A tryptophan on a strand of the target, a thioesterase domain-containing protein from Actinomycetes, offers a broad ring for nonpolar contact and a nitrogen for hydrogen bonding. A 72-residue minibinder lies across it and the neighbouring helices. All structures and outcomes here are predictions, and none has been checked by experiment.

Target: MDSNAVADGGPEPTARWGRALPPHLVDRQLAVRMGIEIVSWDPDRMVGTMPVEGNQQPLGWLHGGANAVLAETLGSLAAGVHVASRGAVAGLELSCTHHRSVRRGVVTGVCTPLLLGDRVVTYQVSISDDRGRLTCTARLTCLVGKR

Starting binder: SDEIQYNKGLFLFKMSLDYNPEPKLYMAEKMRELFEVAKKYAKTDEQKKEVKEAEKSLKAYEKAAKEAAKKQ

A model of the two together, with the target as the first chain:
Amino acid sequence: MDSNAVADGGPEPTARWGRALPPHLVDRQLAVRMGIEIVSWDPDRMVGTMPVEGNQQPLGWLHGGANAVLAETLGSLAAGVHVASRGAVAGLELSCTHHRSVRRGVVTGVCTPLLLGDRVVTYQVSISDDRGRLTCTARLTCLVGKR
Amino acid sequence: SDEIQYNKGLFLFKMSLDYNPEPKLYMAEKMRELFEVAKKYAKTDEQKKEVKEAEKSLKAYEKAAKEAAKKQ
């Protein structure tokens, strides 16, 4: 079975990380290995998806840590774009509350800012299943430092 | 390091451009900021060539975004 055909997604030009990264770095990204796709690129509302397949915990549903990776990915991208040239961004704290297990399909994360301060930026990420039910709420705090 | 900053700026610029085909002034401003990071930290001839190509794309996007804003 060619399990990588779905995970690699084939060449979807507008949804692929590979067009923005040097080729030798693409397969080394945790987000790429987990099948995370960005579906809306807006620092005020970053949206991405992640499959359950390949990201399960031993009993067969989506690993809670996978939710954390999705949240960190969306929040770090949003923070990076928002801060841009004004300084460096470093993650400080990530918390997740897992509300509902997900056994199959795809989850969608929506990242919106909570506070866009000069030295601290915070984001909320709401993760939902295919039925639109909330499955995880996360908060990401990043420090903004001078270069 | 300079290379890390260059790669971050260029990556975020290219992702912003790729995912926002409908030009918007807000995104054009963010793209310019990200581009300036890449430009500031580009050191090798290859990196500088990438910056030149990126600037062409950015200028086209900025022009289109200004035109789109007039039609609102």

That tryptophan is Trp41. The binder's first helix meets it through Leu12, Met15, Ser16 and Tyr19, while its second helix runs along target residues Val81 to Ser85. Each mutant is compared with the baseline, the best design so far.

What happens with Y19F+Y26F+L34F? The mutant scores far below the baseline and sits differently. Without its hydroxyl, position 19 loses a hydrogen bond to the backbone of target Ile38 and reaches toward Ala31, Thr73 and Leu77. In the second helix, Phe26 leaves target Pro43, and Phe34 trades Val81 and Ala84 for Trp41. No single swap can be blamed.

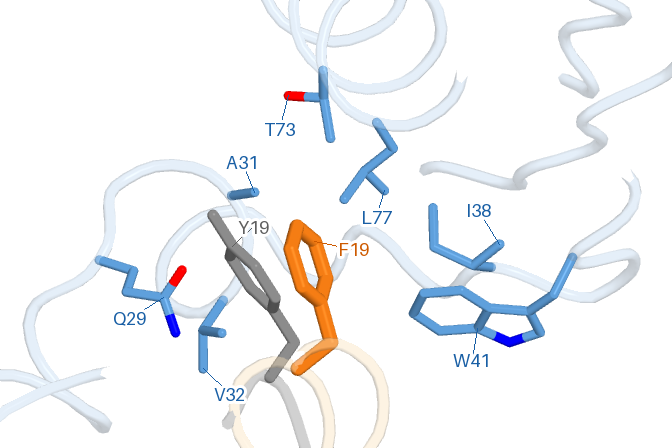
Y19F near target Ile38, Trp41 and Leu77, with the old binder laid onto the new pose (old side chain gray, new orange, target residues blue). Only one of the repeated predictions is pictured each time, with dashes for its possible hydrogen bonds; the text goes by what most predictions agree on, which may be fewer bonds.

How does F11L+M15Y+Y19L fare? By the model, it is much less likely to bind, and it has no reliable placement. The original first-helix residues together cover target Trp17, Ala20, Leu21, Ile38, Trp41 and Leu77. Removing two rings and adding one between them plausibly spoils that fit.

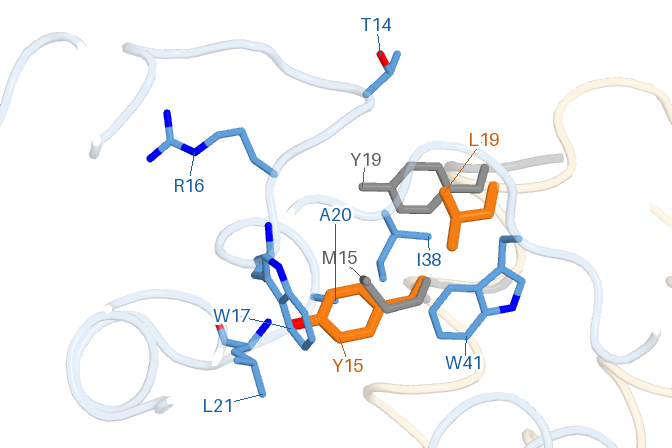
Y19L and M15Y laid onto the earlier pose, near target Trp17, Ala20, Ile38 and Trp41.

What does D18M do alone? It scores far below the baseline, and the model cannot dock it with confidence. Asp18, in the first helix, forms a salt bridge with target Arg19. Uncharged methionine cannot, which suggests that the negative charge helps position the helix.

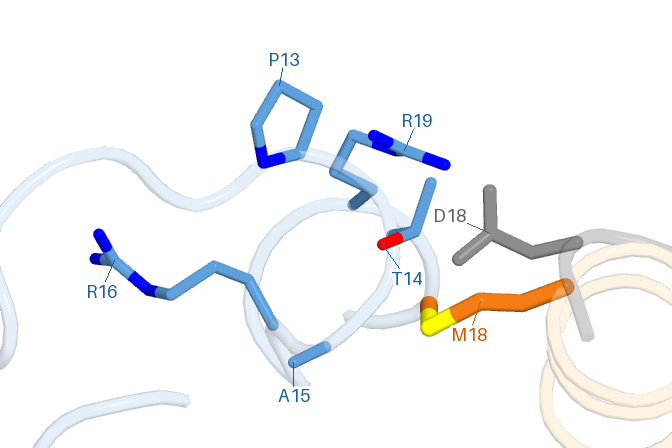
D18M laid onto the earlier pose, near target Arg16 and Arg19.

And Y19M? Binding becomes much less likely, by the model, and the pose changes. Met19 touches target Ile38 and Leu77, but loses the tyrosine's contact with Trp41 and its hydrogen bond to the Ile38 backbone. A flexible, greasy chain appears a poor substitute for a ring with a polar tip.

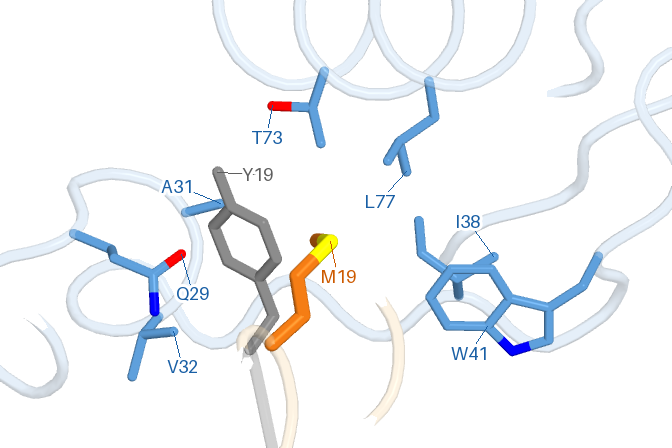
Y19M near target Ile38, Trp41 and Leu77, with the old binder laid onto the new pose.

Where does D18T+Y19F+M27D land? It lands far below the baseline, with its position uncertain. The swaps remove the charge that pairs with target Arg19 and the hydroxyl that reaches Ile38. They also put an acid where the second helix grazes target Trp41 and Pro43. Any of these could contribute.

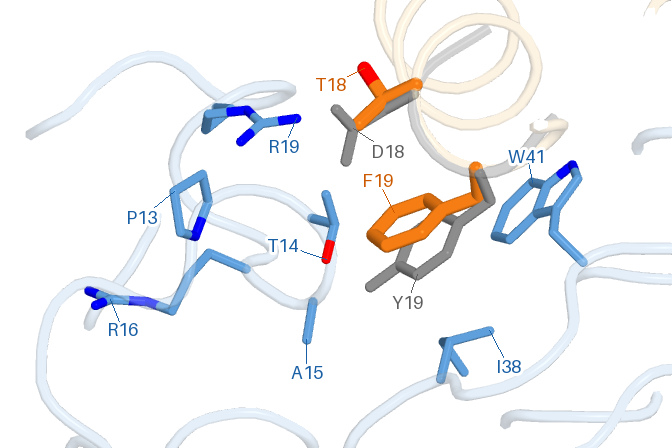
Y19F and D18T laid onto the earlier pose, near target Arg19, Ile38 and Trp41.

What comes of M15Y by itself? The mutant scores below the baseline. Tyr15 keeps the methionine's contacts with target Trp17, Ala20 and Trp41, and adds a hydrogen bond to the backbone of Gly18. The contacts do not explain the drop, though a rigid ring may fit less comfortably here.

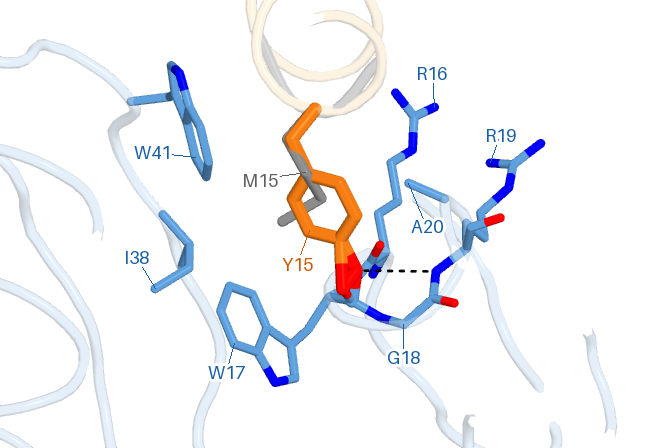
M15Y among target Trp17, Gly18, Ala20 and Trp41.

How about N20V, in the loop between the helices? The model finds it more likely to bind, and it becomes the baseline. Asn20's hydrogen bond to the backbone of target Trp41 gives way to nonpolar contact with that residue. Elsewhere, binder Gln5 and Val37 meet target Arg147, and binder Glu33 hydrogen-bonds to Ser85, so the gain may come from a small overall resettling.

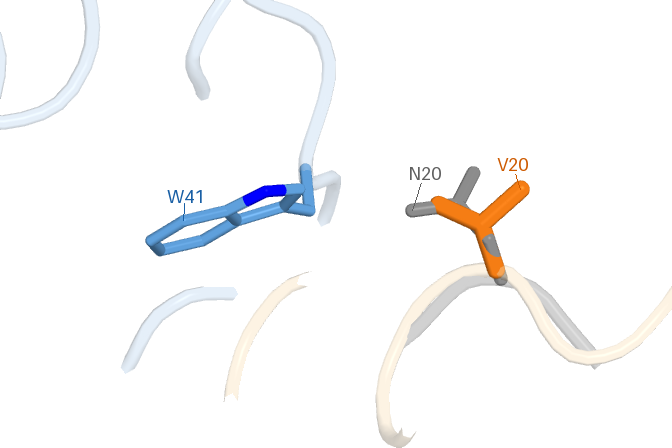
N20V beside target Trp41.

What follows from M15Y+K30Q+L34V? This mutant scores far below the baseline and finds no dependable pose. In the second helix, Lys30 lies against target Val81 and His82 and hydrogen-bonds to the His82 backbone, while Leu34 touches Ala84. Shortening both may compound the cost of Tyr15.

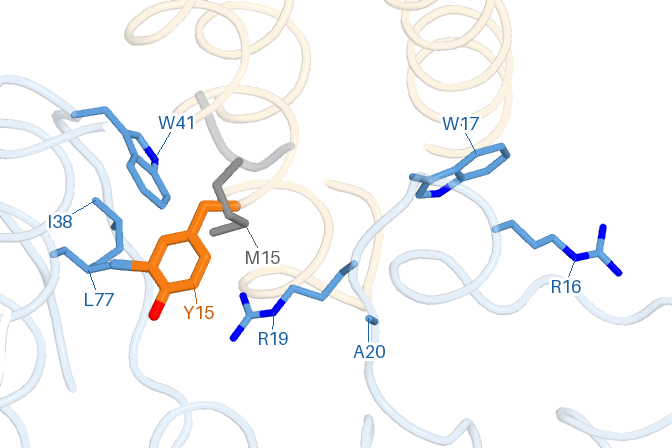
M15Y near target Trp17, Ala20 and Trp41.

What is the effect of K8Y? It scores above the baseline and is carried forward with Val20. In the first helix, Lys8 only brushes target Val89, and Tyr8 only brushes Ser76 and Gly80. Such faint contacts leave the improvement unexplained.

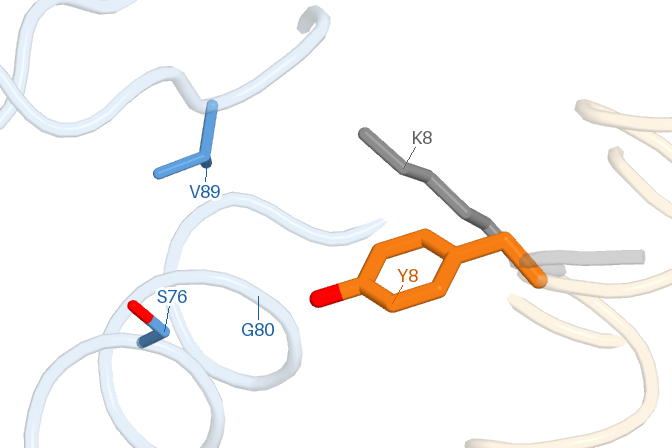
K8Y near target Ser76, Gly80 and Val89.

How does the model judge Q5N+S16M+K30M? It is much less likely to bind, by the model, and its placement is unreliable. Each original residue makes a hydrogen bond to the target: Gln5 to Arg147, Ser16 to Trp41 and Lys30 to the His82 backbone. Asparagine has less reach and methionine lacks a comparable polar group, so several anchors probably go at once.

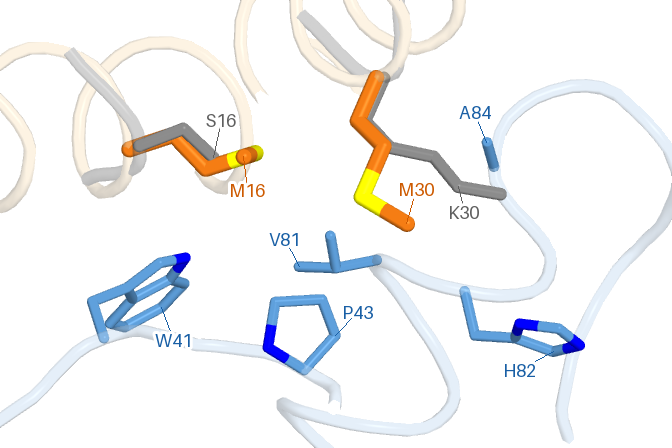
K30M and S16M near target Trp41, Val81 and His82.

What about D18E? It scores level with the baseline, so Asp18 stays. In this baseline the aspartate pairs with target Arg16, whereas the longer glutamate forms salt bridges with both Arg16 and Arg19. Taken with D18M, this suggests that charge matters more than length.

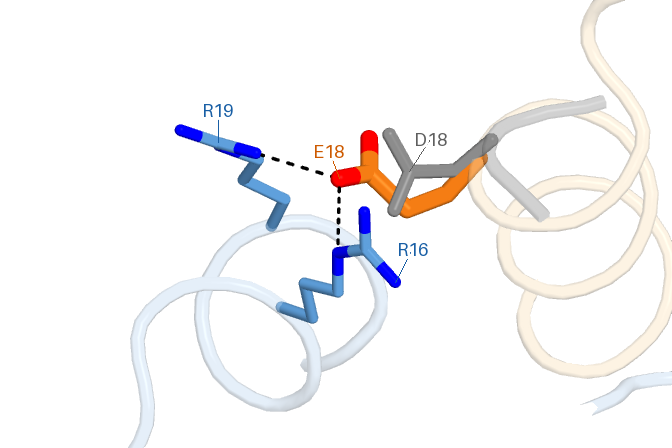
D18E beside target Arg16 and Arg19.

Where does N7E leave the design? It is about as likely to bind, by the model, and the swap is not kept. Asn7, in the first helix, rests on target Pro22, while Glu7 just skims Leu25. This edge of the site seems to contribute little.

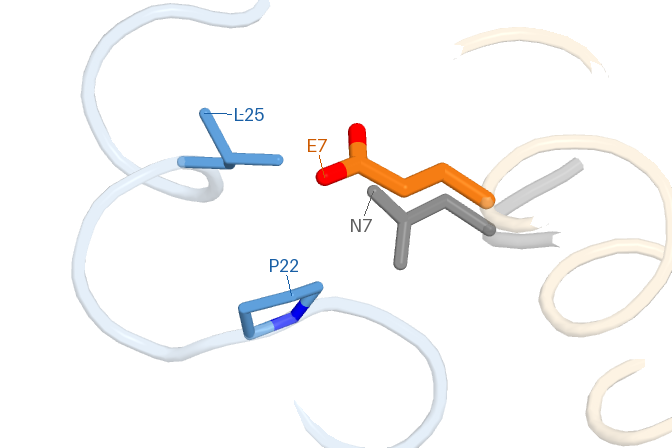
N7E near target Pro22 and Leu25.

What results from M15F+Y19N+Y26A? The mutant scores below the baseline. Phe15 extends its contacts to target Arg16 and Ile38. Asn19 hydrogen-bonds to Arg16 and keeps Trp41, but gives up the tyrosine's contacts with Trp17 and Ile38. Ala26 loses a light touch on target Asp42 and Pro43, and binder Met27 gains Val81. The new contacts apparently do not offset the losses, though no swap is isolated.

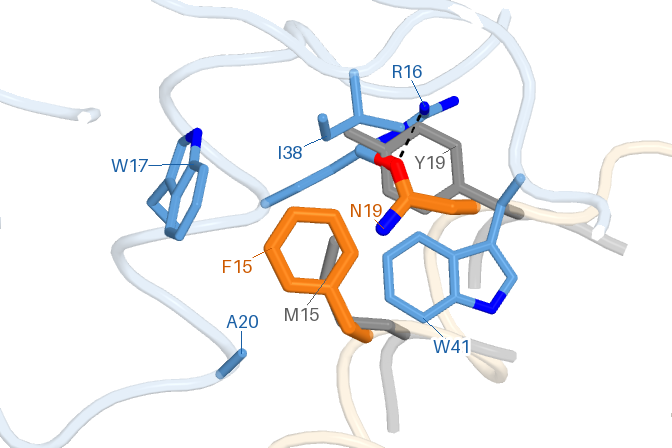
M15F and Y19N among target Arg16, Trp17, Ile38 and Trp41.

How does V20N+P21K+F35Y compare? It scores above the baseline and replaces it. Asn20 restores the hydrogen bond to the backbone of target Trp41. Binder Tyr19 regains its bond to Ile38 and touches Val39, while binder Met15 leaves Trp17. Neither loop position 21 nor second-helix position 35 has lasting target contact, before or after. Since valine earlier beat asparagine, these two swaps may help indirectly, perhaps by reshaping the loop, but the credit cannot be divided.

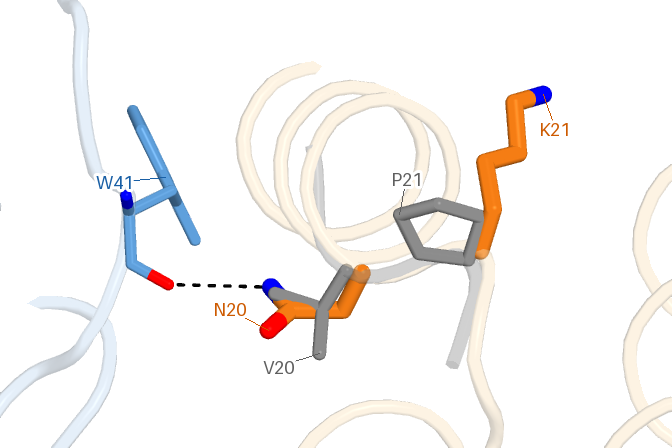
V20N and P21K near target Trp41.

What does N7E+F11L+N20S bring? Binding is much less likely, by the model. Leu11 keeps target Ala20 and Leu21 but loses Trp17 and Leu77, which the phenylalanine ring reaches. Ser20 drops the backbone bond to target Trp41, and Glu7 leaves the surface. Other binder residues pick up contacts with both tryptophans, while Tyr19 loses target Val39. As N7E alone was neutral earlier, the other swaps are the likelier causes.

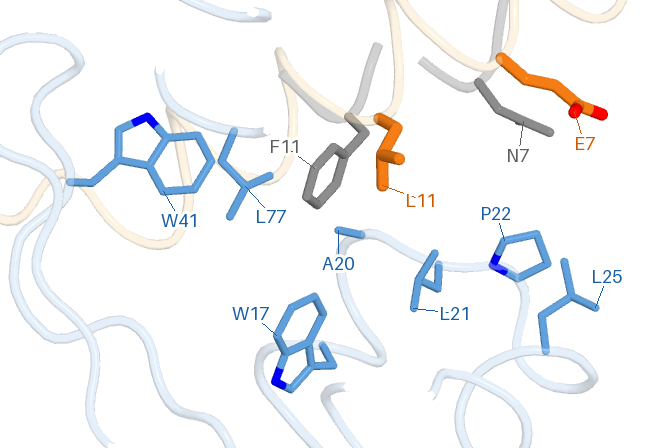
F11L and N7E near target Trp17, Leu21, Pro22 and Leu77.

What happens with M15S? It scores about the same as the baseline, and Met15 stays. Serine keeps target Trp41 but loses Ala20. Binder Phe11 now also touches Trp41, perhaps compensating, while Tyr19 loses target Val39. Position 15 seems to tolerate shrinking better than added bulk.

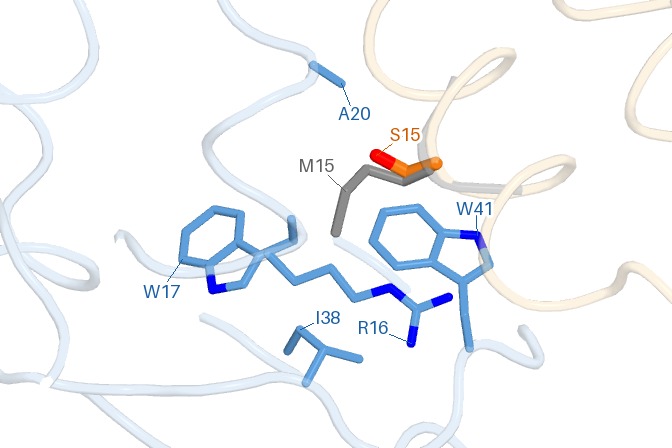
M15S near target Ala20 and Trp41.

And M27V? This mutant scores below the baseline and is set aside. Met27 only grazes target Trp41 and Pro43, and valine loses even that. Binder Tyr26 also loses its hydrogen bond to target Asp42. Methionine may support its neighbour, and branched valine is generally less suited to a helix.

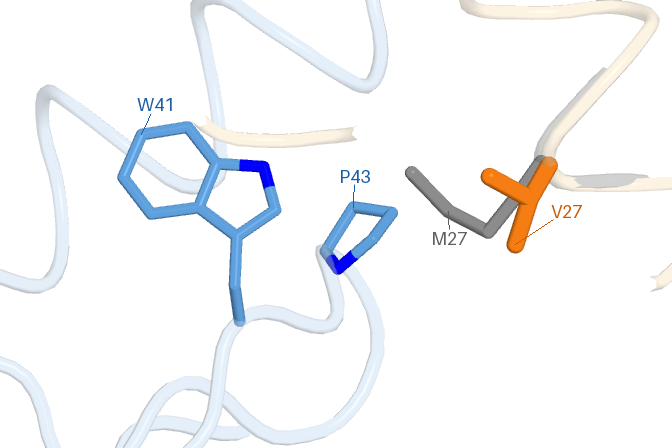
M27V near target Trp41 and Pro43.

The best design overall carries K8Y+P21K+F35Y, with position 20 back to asparagine. It scores far above the starting binder, and its predicted interface is confident.

Final binder: SDEIQYNYGLFLFKMSLDYNKEPKLYMAEKMRELYEVAKKYAKTDEQKKEVKEAEKSLKAYEKAAKEAAKKQ

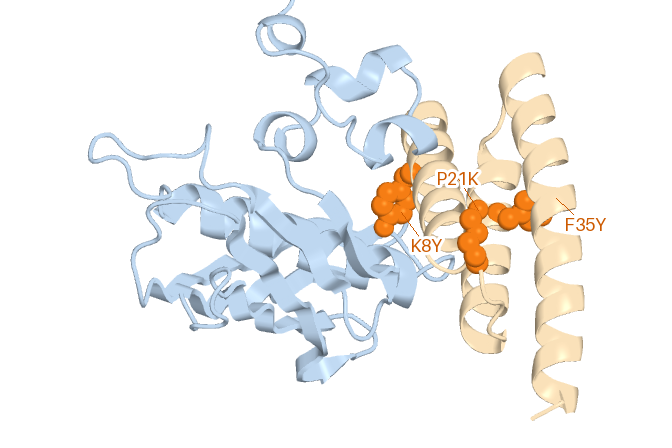
The final complex, with the target pale blue, the binder pale orange and side chains that differ from the start as orange spheres.

The predictions favor a first helix that surrounds target Trp41 with nonpolar contacts and well-placed hydrogen bonds. The clearest preferences are binder Tyr19, whose ring covers Trp41 and whose hydroxyl reaches the Ile38 backbone, and an acid at position 18 facing target Arg16 and Arg19. Position 20 can meet Trp41 with asparagine or valine, depending on context. Evidence from combined swaps also favors a ring at 11 for target Trp17 and Leu77, and hydrogen-bonding side chains at 5, 16 and 30.

In the modelled complex, binder Glu33, Leu34 and Val37 extend the interface over target Ala84, Ser85 and Arg147. Tyr8 is favored for unclear reasons, as are Lys21 and Tyr35 together with Asn20. The predictions argue against neutralizing position 18, replacing Tyr19, putting a bulky ring at 15 or shortening Met27 to valine.